# Tuning a nanobody against a Streptomyces DHHA1 domain protein

The target is a DHHA1 domain-containing protein from Streptomyces, possibly a single domain of it: ATDVDGTLVVTATTDGDARALALAVRERLPATRPGVVVVGSPAGERATLVAAVNGAARSAGRDASALVKRLLDGRGGGSPELAQGGGIPSDRLPGTLDSVPALLFRA

The starting binder is a 122-residue nanobody: QVQLQESGGGLVQAGGSLRLSCAVSGSTESVDRTDWYRQAPGKQRELVASLYSDGRTNYADSVKGRFTITRDNAKNTVYLQMNSLKPEDTAVYYCHANDIVDRRYEIAIHYWGQGTQVTVSS

The predicted pose of the binder on its target:
Amino acid sequence: ATDVDGTLVVTATTDGDARALALAVRERLPATRPGVVVVGSPAGERATLVAAVNGAARSAGRDASALVKRLLDGRGGGSPELAQGGGIPSDRLPGTLDSVPALLFRA
Amino acid sequence: QVQLQESGGGLVQAGGSLRLSCAVSGSTESVDRTDWYRQAPGKQRELVASLYSDGRTNYADSVKGRFTITRDNAKNTVYLQMNSLKPEDTAVYYCHANDIVDRRYEIAIHYWGQGTQVTVSS
């Protein structure tokens, strides 16, 4: 089957403000297409994840807080539109970001 | 924009072989990785094989030695050769591409194909 609802998934990494980058990327997504953004920010040995979803993604049932909790084994939180969590080892950040597209399509 | 189109799925008896194709079109210069995933009914979509732009490959343990991912650059097509198929390989197979659009922030747009069904009978 094709991608459910045509969700666009964008991942990124920054040494800076992950929340600001997630919001900036979300603003650039087409408003008519469900969009999910996940940004990681390593800080020494630990990293933070931020997830942001646009309005179309919310209408399609995507929830940023649920996504963060799945990525962080139940940790993290926020709103359905914007959520974050930390405490993952920085060397695990690339693999965590690579897992995002597949997690969106679980049955 | 990147578009992915899978083909080559079908019904095959255990022990048999299939080759899946993923035609990659559009603005493909920044695609860093093309992958095959699969999803069986009731299970989470899982990575099967990866092919990086520099030629590196990676495989899930469950398919090592049986599946091979390759690329034909002239056709801009990525293949998954599946040998010694088992009933547990039954799934919808999806092509995925990781298009790096900003290297400073490693901003990656993720694209998926529609999937192609592989059914392995005993």

Numbering runs sequentially along each chain, without an antibody scheme. The site combines a target strand, Leu8 to Thr13, with nearby helical residues such as Leu21, Asp98 and Pro101. The binder's CDR3 loop pairs with that strand, its CDR1 residue Arg33 forms a salt bridge to target Asp98, and its framework rests on target Pro101, Ala102 and Phe105.

All structures and binding effects here are computed, not measured. Each step mutates the best design so far, called the reference.

## 1. Threonine in place of Ile109

Binder Ile109 grazes target Leu8, Val9 and Val10. With threonine, predicted affinity falls sharply. The same light contacts remain, but a hydroxyl probably suits these greasy neighbours poorly.

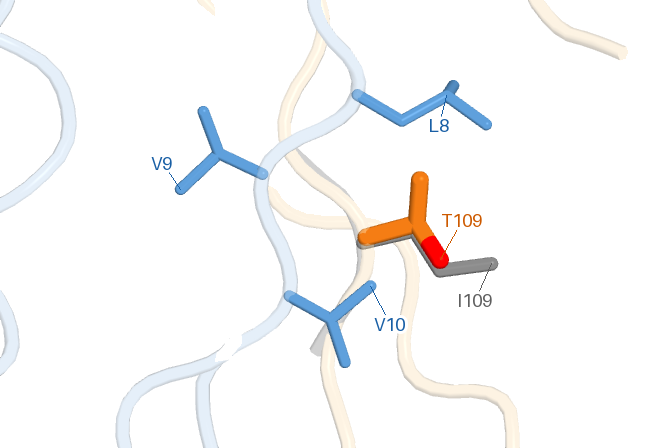
Threonine replaces Ile109 near target Leu8, Val9 and Val10, with the old side chain gray, the new one orange and target residues blue. These views use one predicted model apiece and draw its polar contacts as dashes; the text counts only contacts that most of the models share.

## 2. Proline in place of Ala108

Ala108 makes a backbone hydrogen bond with target Thr11. The proline variant ranks far lower and has no reliable modelled placement. Proline lacks an amide hydrogen and restricts the backbone, which likely disrupts strand pairing.

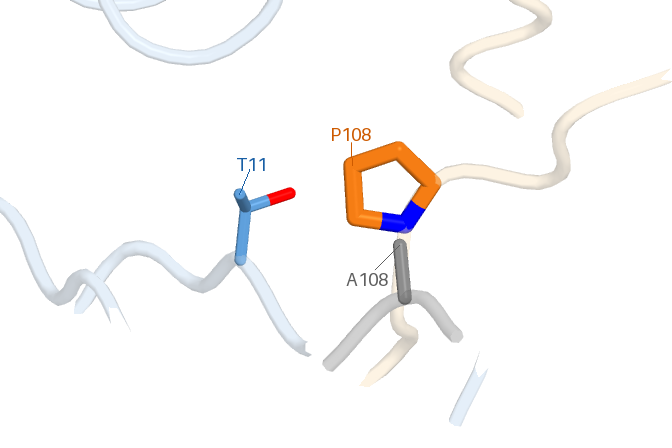
Proline replaces Ala108 beside target Thr11.

## 3. Arginine in place of Asn98

The binder's Asn98 has no consistent contact with the target. Arginine makes the modelled interaction much stronger, and this design becomes the reference. Arg98 forms a salt bridge with the target's Asp98, apparently supplying the reach and charge that asparagine lacks.

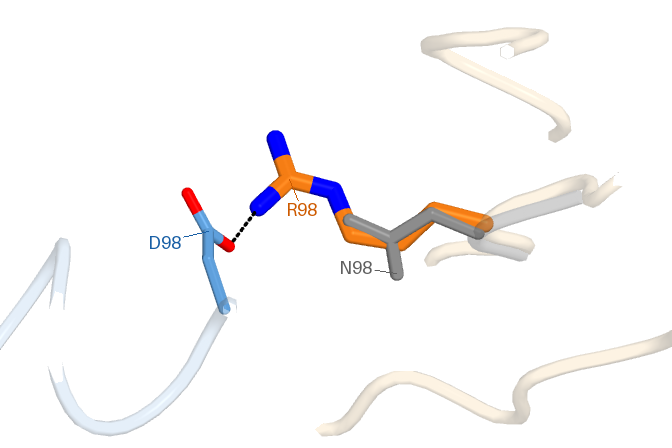
Arginine replaces binder Asn98 near target Asp98.

## 4. Glycine in place of Arg98

This mutation removes the side chain that bridges to target Asp98. Predicted affinity drops steeply. Glycine keeps no lasting target contact, supporting the idea that the charge pair matters.

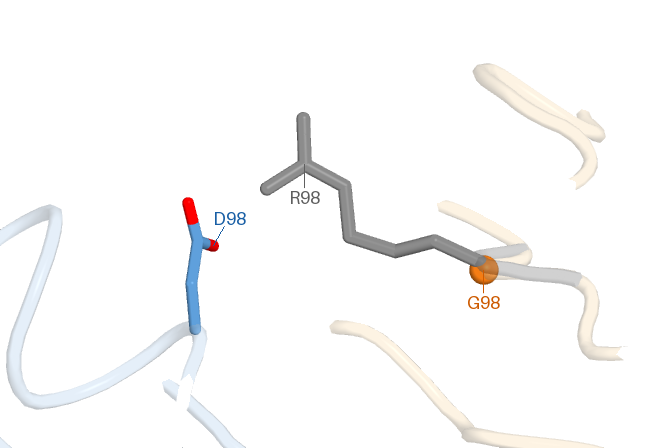
Glycine replaces binder Arg98 near target Asp98.

## 5. Valine in place of Ile107

Ile107 rests against target Ala12. Valine, one carbon smaller, ranks lower. It still sits against Ala12, so the contacts do not explain the loss.

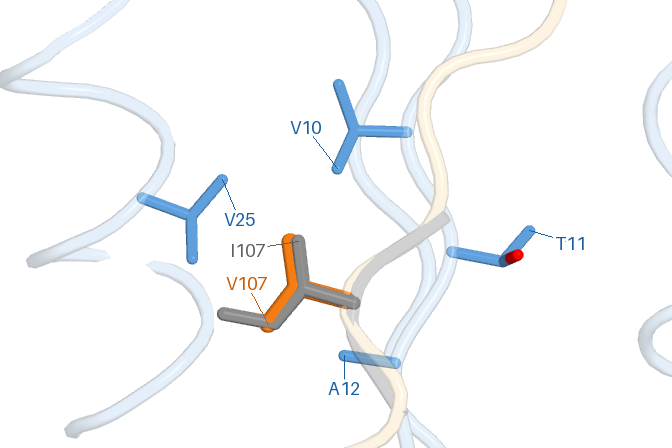
Valine replaces Ile107 near target Val10, Thr11, Ala12 and Val25.

## 6. Leucine in place of Glu106, threonine in place of Ile107

Glu106 brushes target Thr11, Ala12 and Thr13, while Ile107 leans on Ala12. Predicted affinity rises, and both mutations enter the reference. Leu106 lightly touches Thr11 and Ala12, and Thr107 keeps the Ala12 packing. Shedding an unpaired charge may help, but neither mutation can be credited separately.

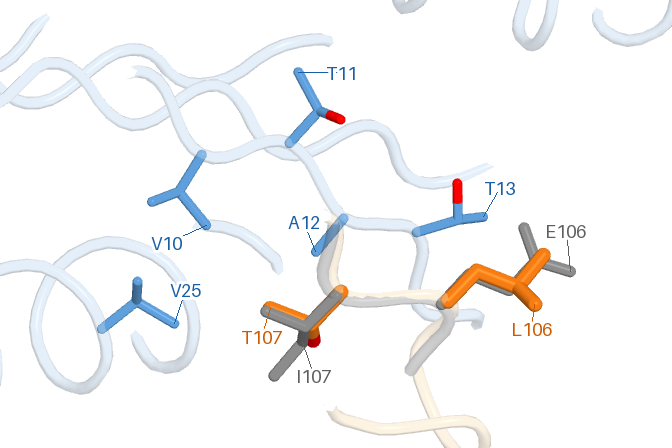
Leucine replaces Glu106 and threonine replaces Ile107 near target Val10 to Thr13 and Val25.

## 7. Leucine in place of Tyr105, threonine in place of Ile109

Tyr105 pairs its backbone with target Thr13 and lies against Thr14 and Leu21, while Ile109 skims Leu8 to Val10. The modelled interaction gets much weaker, and no dependable arrangement emerges. Thr109 was already costly alone, so the effect of Leu105 is unclear.

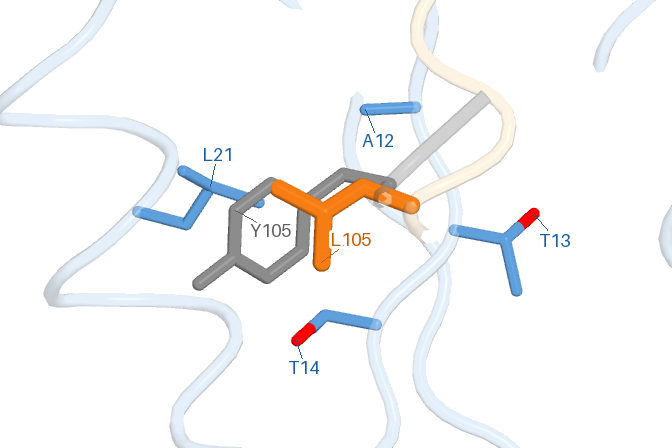
Leucine replaces Tyr105 near target Ala12, Thr13, Thr14 and Leu21.

## 8. Phenylalanine in place of Leu106, asparagine in place of His110

Leu106 just reaches target Thr11 and Ala12. His110 pairs its backbone with Val9, packs against Val9 and Pro101, and hydrogen-bonds to Thr11. This variant ranks far lower and docks differently. Phe106 meets target Asp15, and Asn110 pairs with Thr11 instead of Val9. The strand register seems to slip, though this step cannot say which mutation is responsible.

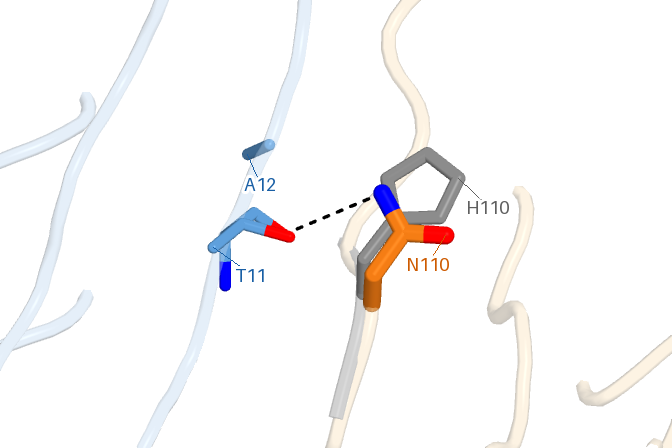
Asparagine replaces His110 near target Thr11 and Ala12, with the old binder laid onto the new pose.

## 9. Tryptophan in place of Tyr105

Tyr105 covers target Thr14 and Leu21 and shares a backbone hydrogen bond with Thr13. Tryptophan makes predicted affinity fall a long way. All those contacts persist, leaving the cause uncertain, although the bulkier ring may fit less comfortably.

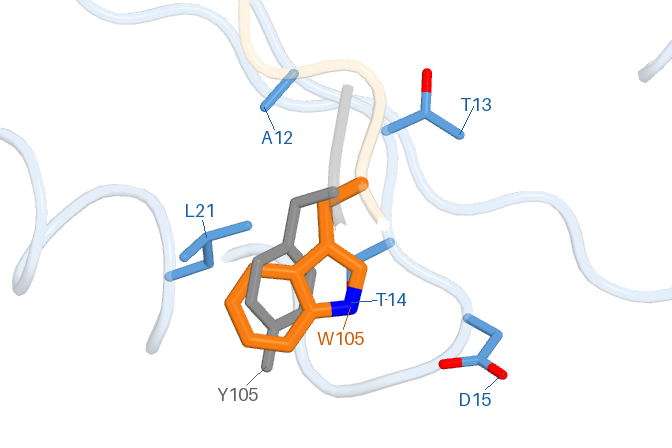
Tryptophan replaces Tyr105 near target Ala12 to Asp15 and Leu21.

## 10. Tyrosine in place of Arg104

Arg104 makes only glancing contact with target Thr13. With tyrosine, the modelled interaction weakens greatly. Tyr104 brushes Thr13 and Asp15, and binder Leu106 now rests on Thr13. These contacts offer no clear explanation, but losing a positive charge near Asp15 could contribute.

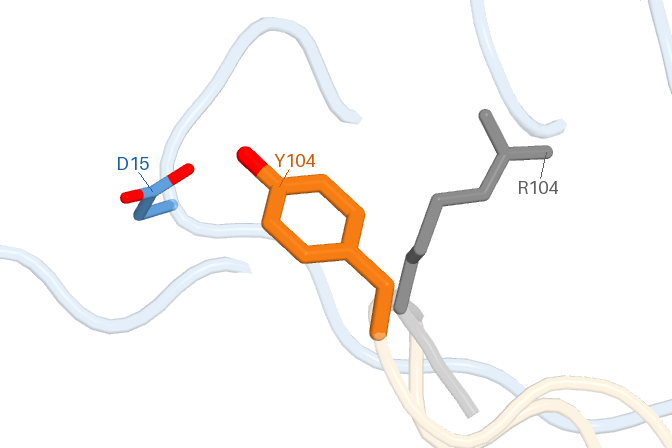
Tyrosine replaces Arg104 near target Asp15.

## 11. Tyrosine in place of His110

His110 lies against target Val9 and Pro101, with hydrogen bonds to Thr11 and the Val9 backbone. Tyrosine ranks higher and joins the reference. It keeps those contacts and adds packing on Thr11 and Asp98 and a hydrogen bond to Asp98, while binder Thr107 eases off Ala12. The larger ring plausibly fills the space between strand and helix better.

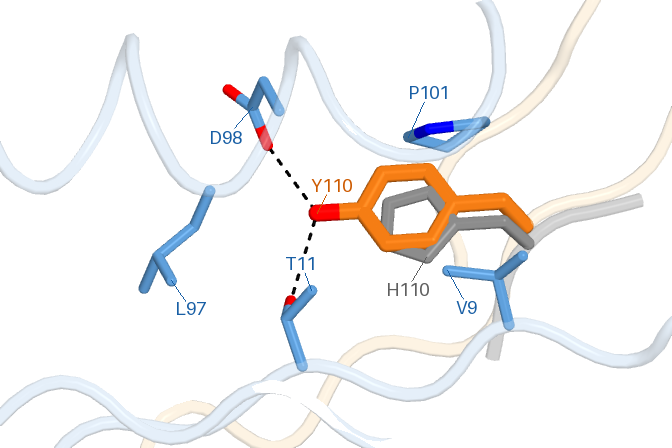
Tyrosine replaces His110 among target Val9, Thr11, Leu97, Asp98 and Pro101.

## 12. Phenylalanine in place of Tyr110

Tyr110 packs against and hydrogen-bonds to target Val9, Thr11 and Asp98, and also touches Pro101. Without its hydroxyl, predicted affinity is about the same, and tyrosine stays. Phe110 loses the hydrogen bonds but still covers Val9, Thr11 and Pro101, suggesting that the ring does most of the work.

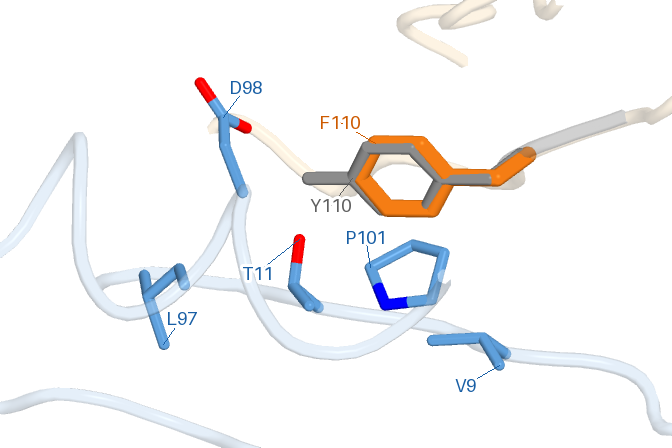
Phenylalanine replaces Tyr110 among target Val9, Thr11, Leu97, Asp98 and Pro101.

## 13. Isoleucine in place of Leu106, valine in place of Tyr110

Leu106 skims target Thr11 and Ala12, while Tyr110 spans Val9, Thr11, Asp98 and Pro101. The pair ranks far lower, with no trustworthy docking. Losing the well-packed ring is the likelier cause, though the mutations are not separated.

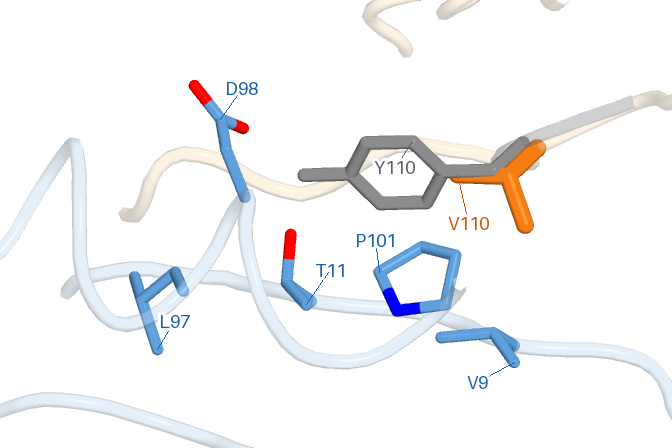
Valine replaces Tyr110 near target Val9, Thr11, Leu97, Asp98 and Pro101, with the variant laid onto the earlier pose.

## 14. Valine in place of Leu106

Leu106 has only faint contact with target Thr11 and Ala12. Valine leaves the modelled interaction essentially unchanged, so leucine remains. Val106 grazes these residues and Thr13, as expected of a side chain that points mostly away from the target.

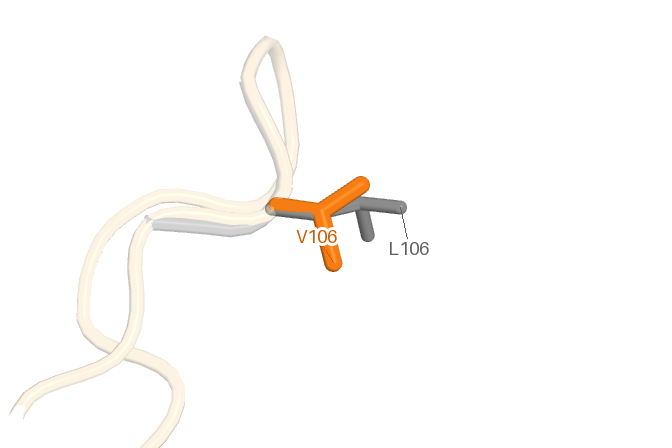
Valine replaces Leu106, with no target residue close enough to be drawn.

## 15. Phenylalanine in place of Leu106

An aromatic ring takes over leucine's light touch on target Thr11 and Ala12. The design ranks about level, and the reference holds. Phe106 brushes Thr11 to Thr13, and binder Thr107 settles back onto Ala12. This tolerance points to Asn110 as the likelier problem in step 8.

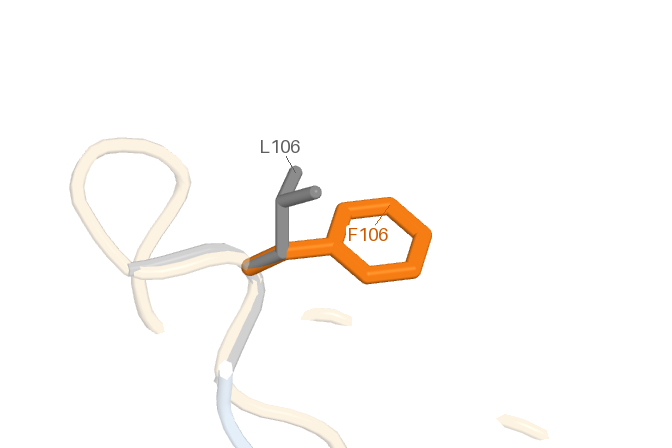
Phenylalanine replaces Leu106, with no target residue near enough to be drawn.

## 16. Histidine in place of Arg98, isoleucine in place of Leu106

Arg98 forms its salt bridge with target Asp98, and Leu106 grazes Thr11 and Ala12. Predicted affinity falls. His98 offers Asp98 only a hydrogen bond, while Ile106 rests on Thr13 and binder Thr107 on Ala12. Since position 106 accepts other hydrophobic residues, the lost salt bridge is the more probable cause.

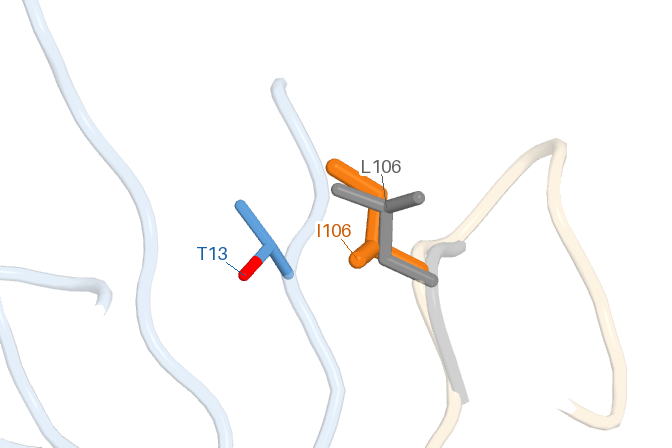
Isoleucine replaces Leu106 beside target Thr13.

## 17. Valine in place of Thr107

Thr107 lightly touches target Val10, Thr11 and Ala12. The modelled interaction holds roughly steady with valine, and threonine is kept. Val107 has the same neighbours, and binder Ile109 now packs against Val10. The threonine hydroxyl appears dispensable.

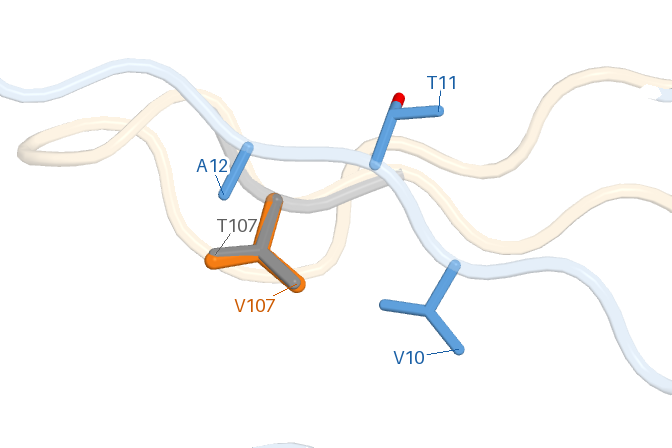
Valine replaces Thr107 near target Val10, Thr11 and Ala12.

## 18. Leucine in place of Arg98

Arg98 pairs its charge with target Asp98. Leucine ranks far lower and finds no stable target contact. The binder shifts, its Tyr110 leaves Asp98, and its Gln39 loses a hydrogen bond to the backbone of target Arg106. The salt bridge may therefore help hold the whole nanobody in position.

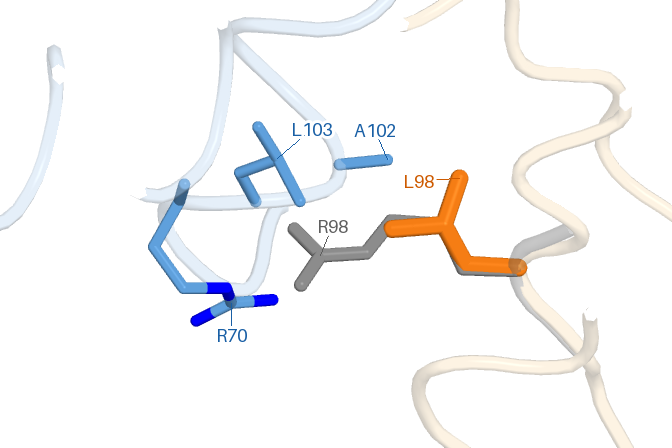
Leucine replaces Arg98, with the old binder laid onto the new pose and target Arg70, Ala102 and Leu103 drawn.

## What this target wants

The best design comes from step 11 and carries Arg98, Leu106, Thr107 and Tyr110: QVQLQESGGGLVQAGGSLRLSCAVSGSTESVDRTDWYRQAPGKQRELVASLYSDGRTNYADSVKGRFTITRDNAKNTVYLQMNSLKPEDTAVYYCHARDIVDRRYLTAIYYWGQGTQVTVSS

It ranks far higher than the start, and its interface is predicted with confidence.

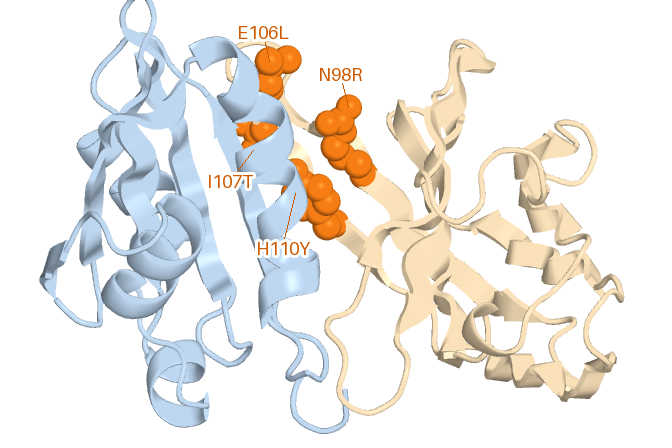
The final complex, with the target pale blue, the binder pale orange and side chains that differ from the start as orange spheres.

The predictions favor a CDR3 that pairs with the target strand, through backbone hydrogen bonds from binder positions 105, 108 and 110 to target Thr13, Thr11 and Val9. They favor a long, positive side chain at binder position 98, joining Arg33 at target Asp98, and a tyrosine or phenylalanine ring at 110 against target Val9, Thr11 and Pro101.

Binder Arg104, Tyr105 and Ile109 are best left alone. Position 106 accepts leucine, valine or phenylalanine, and with Leu106 and Tyr110 present, 107 takes threonine or valine. Framework residues Tyr37, Gln39, Gln44, Arg45 and Trp112, never varied here, complete the interface around target Pro101, Ala102, Phe105 and Arg106.

The predictions disfavor an uncharged residue at binder position 98, tyrosine at 104, tryptophan at 105, proline at 108 and threonine at 109. Small side chains at 110 also look risky, though they appear only in paired mutations.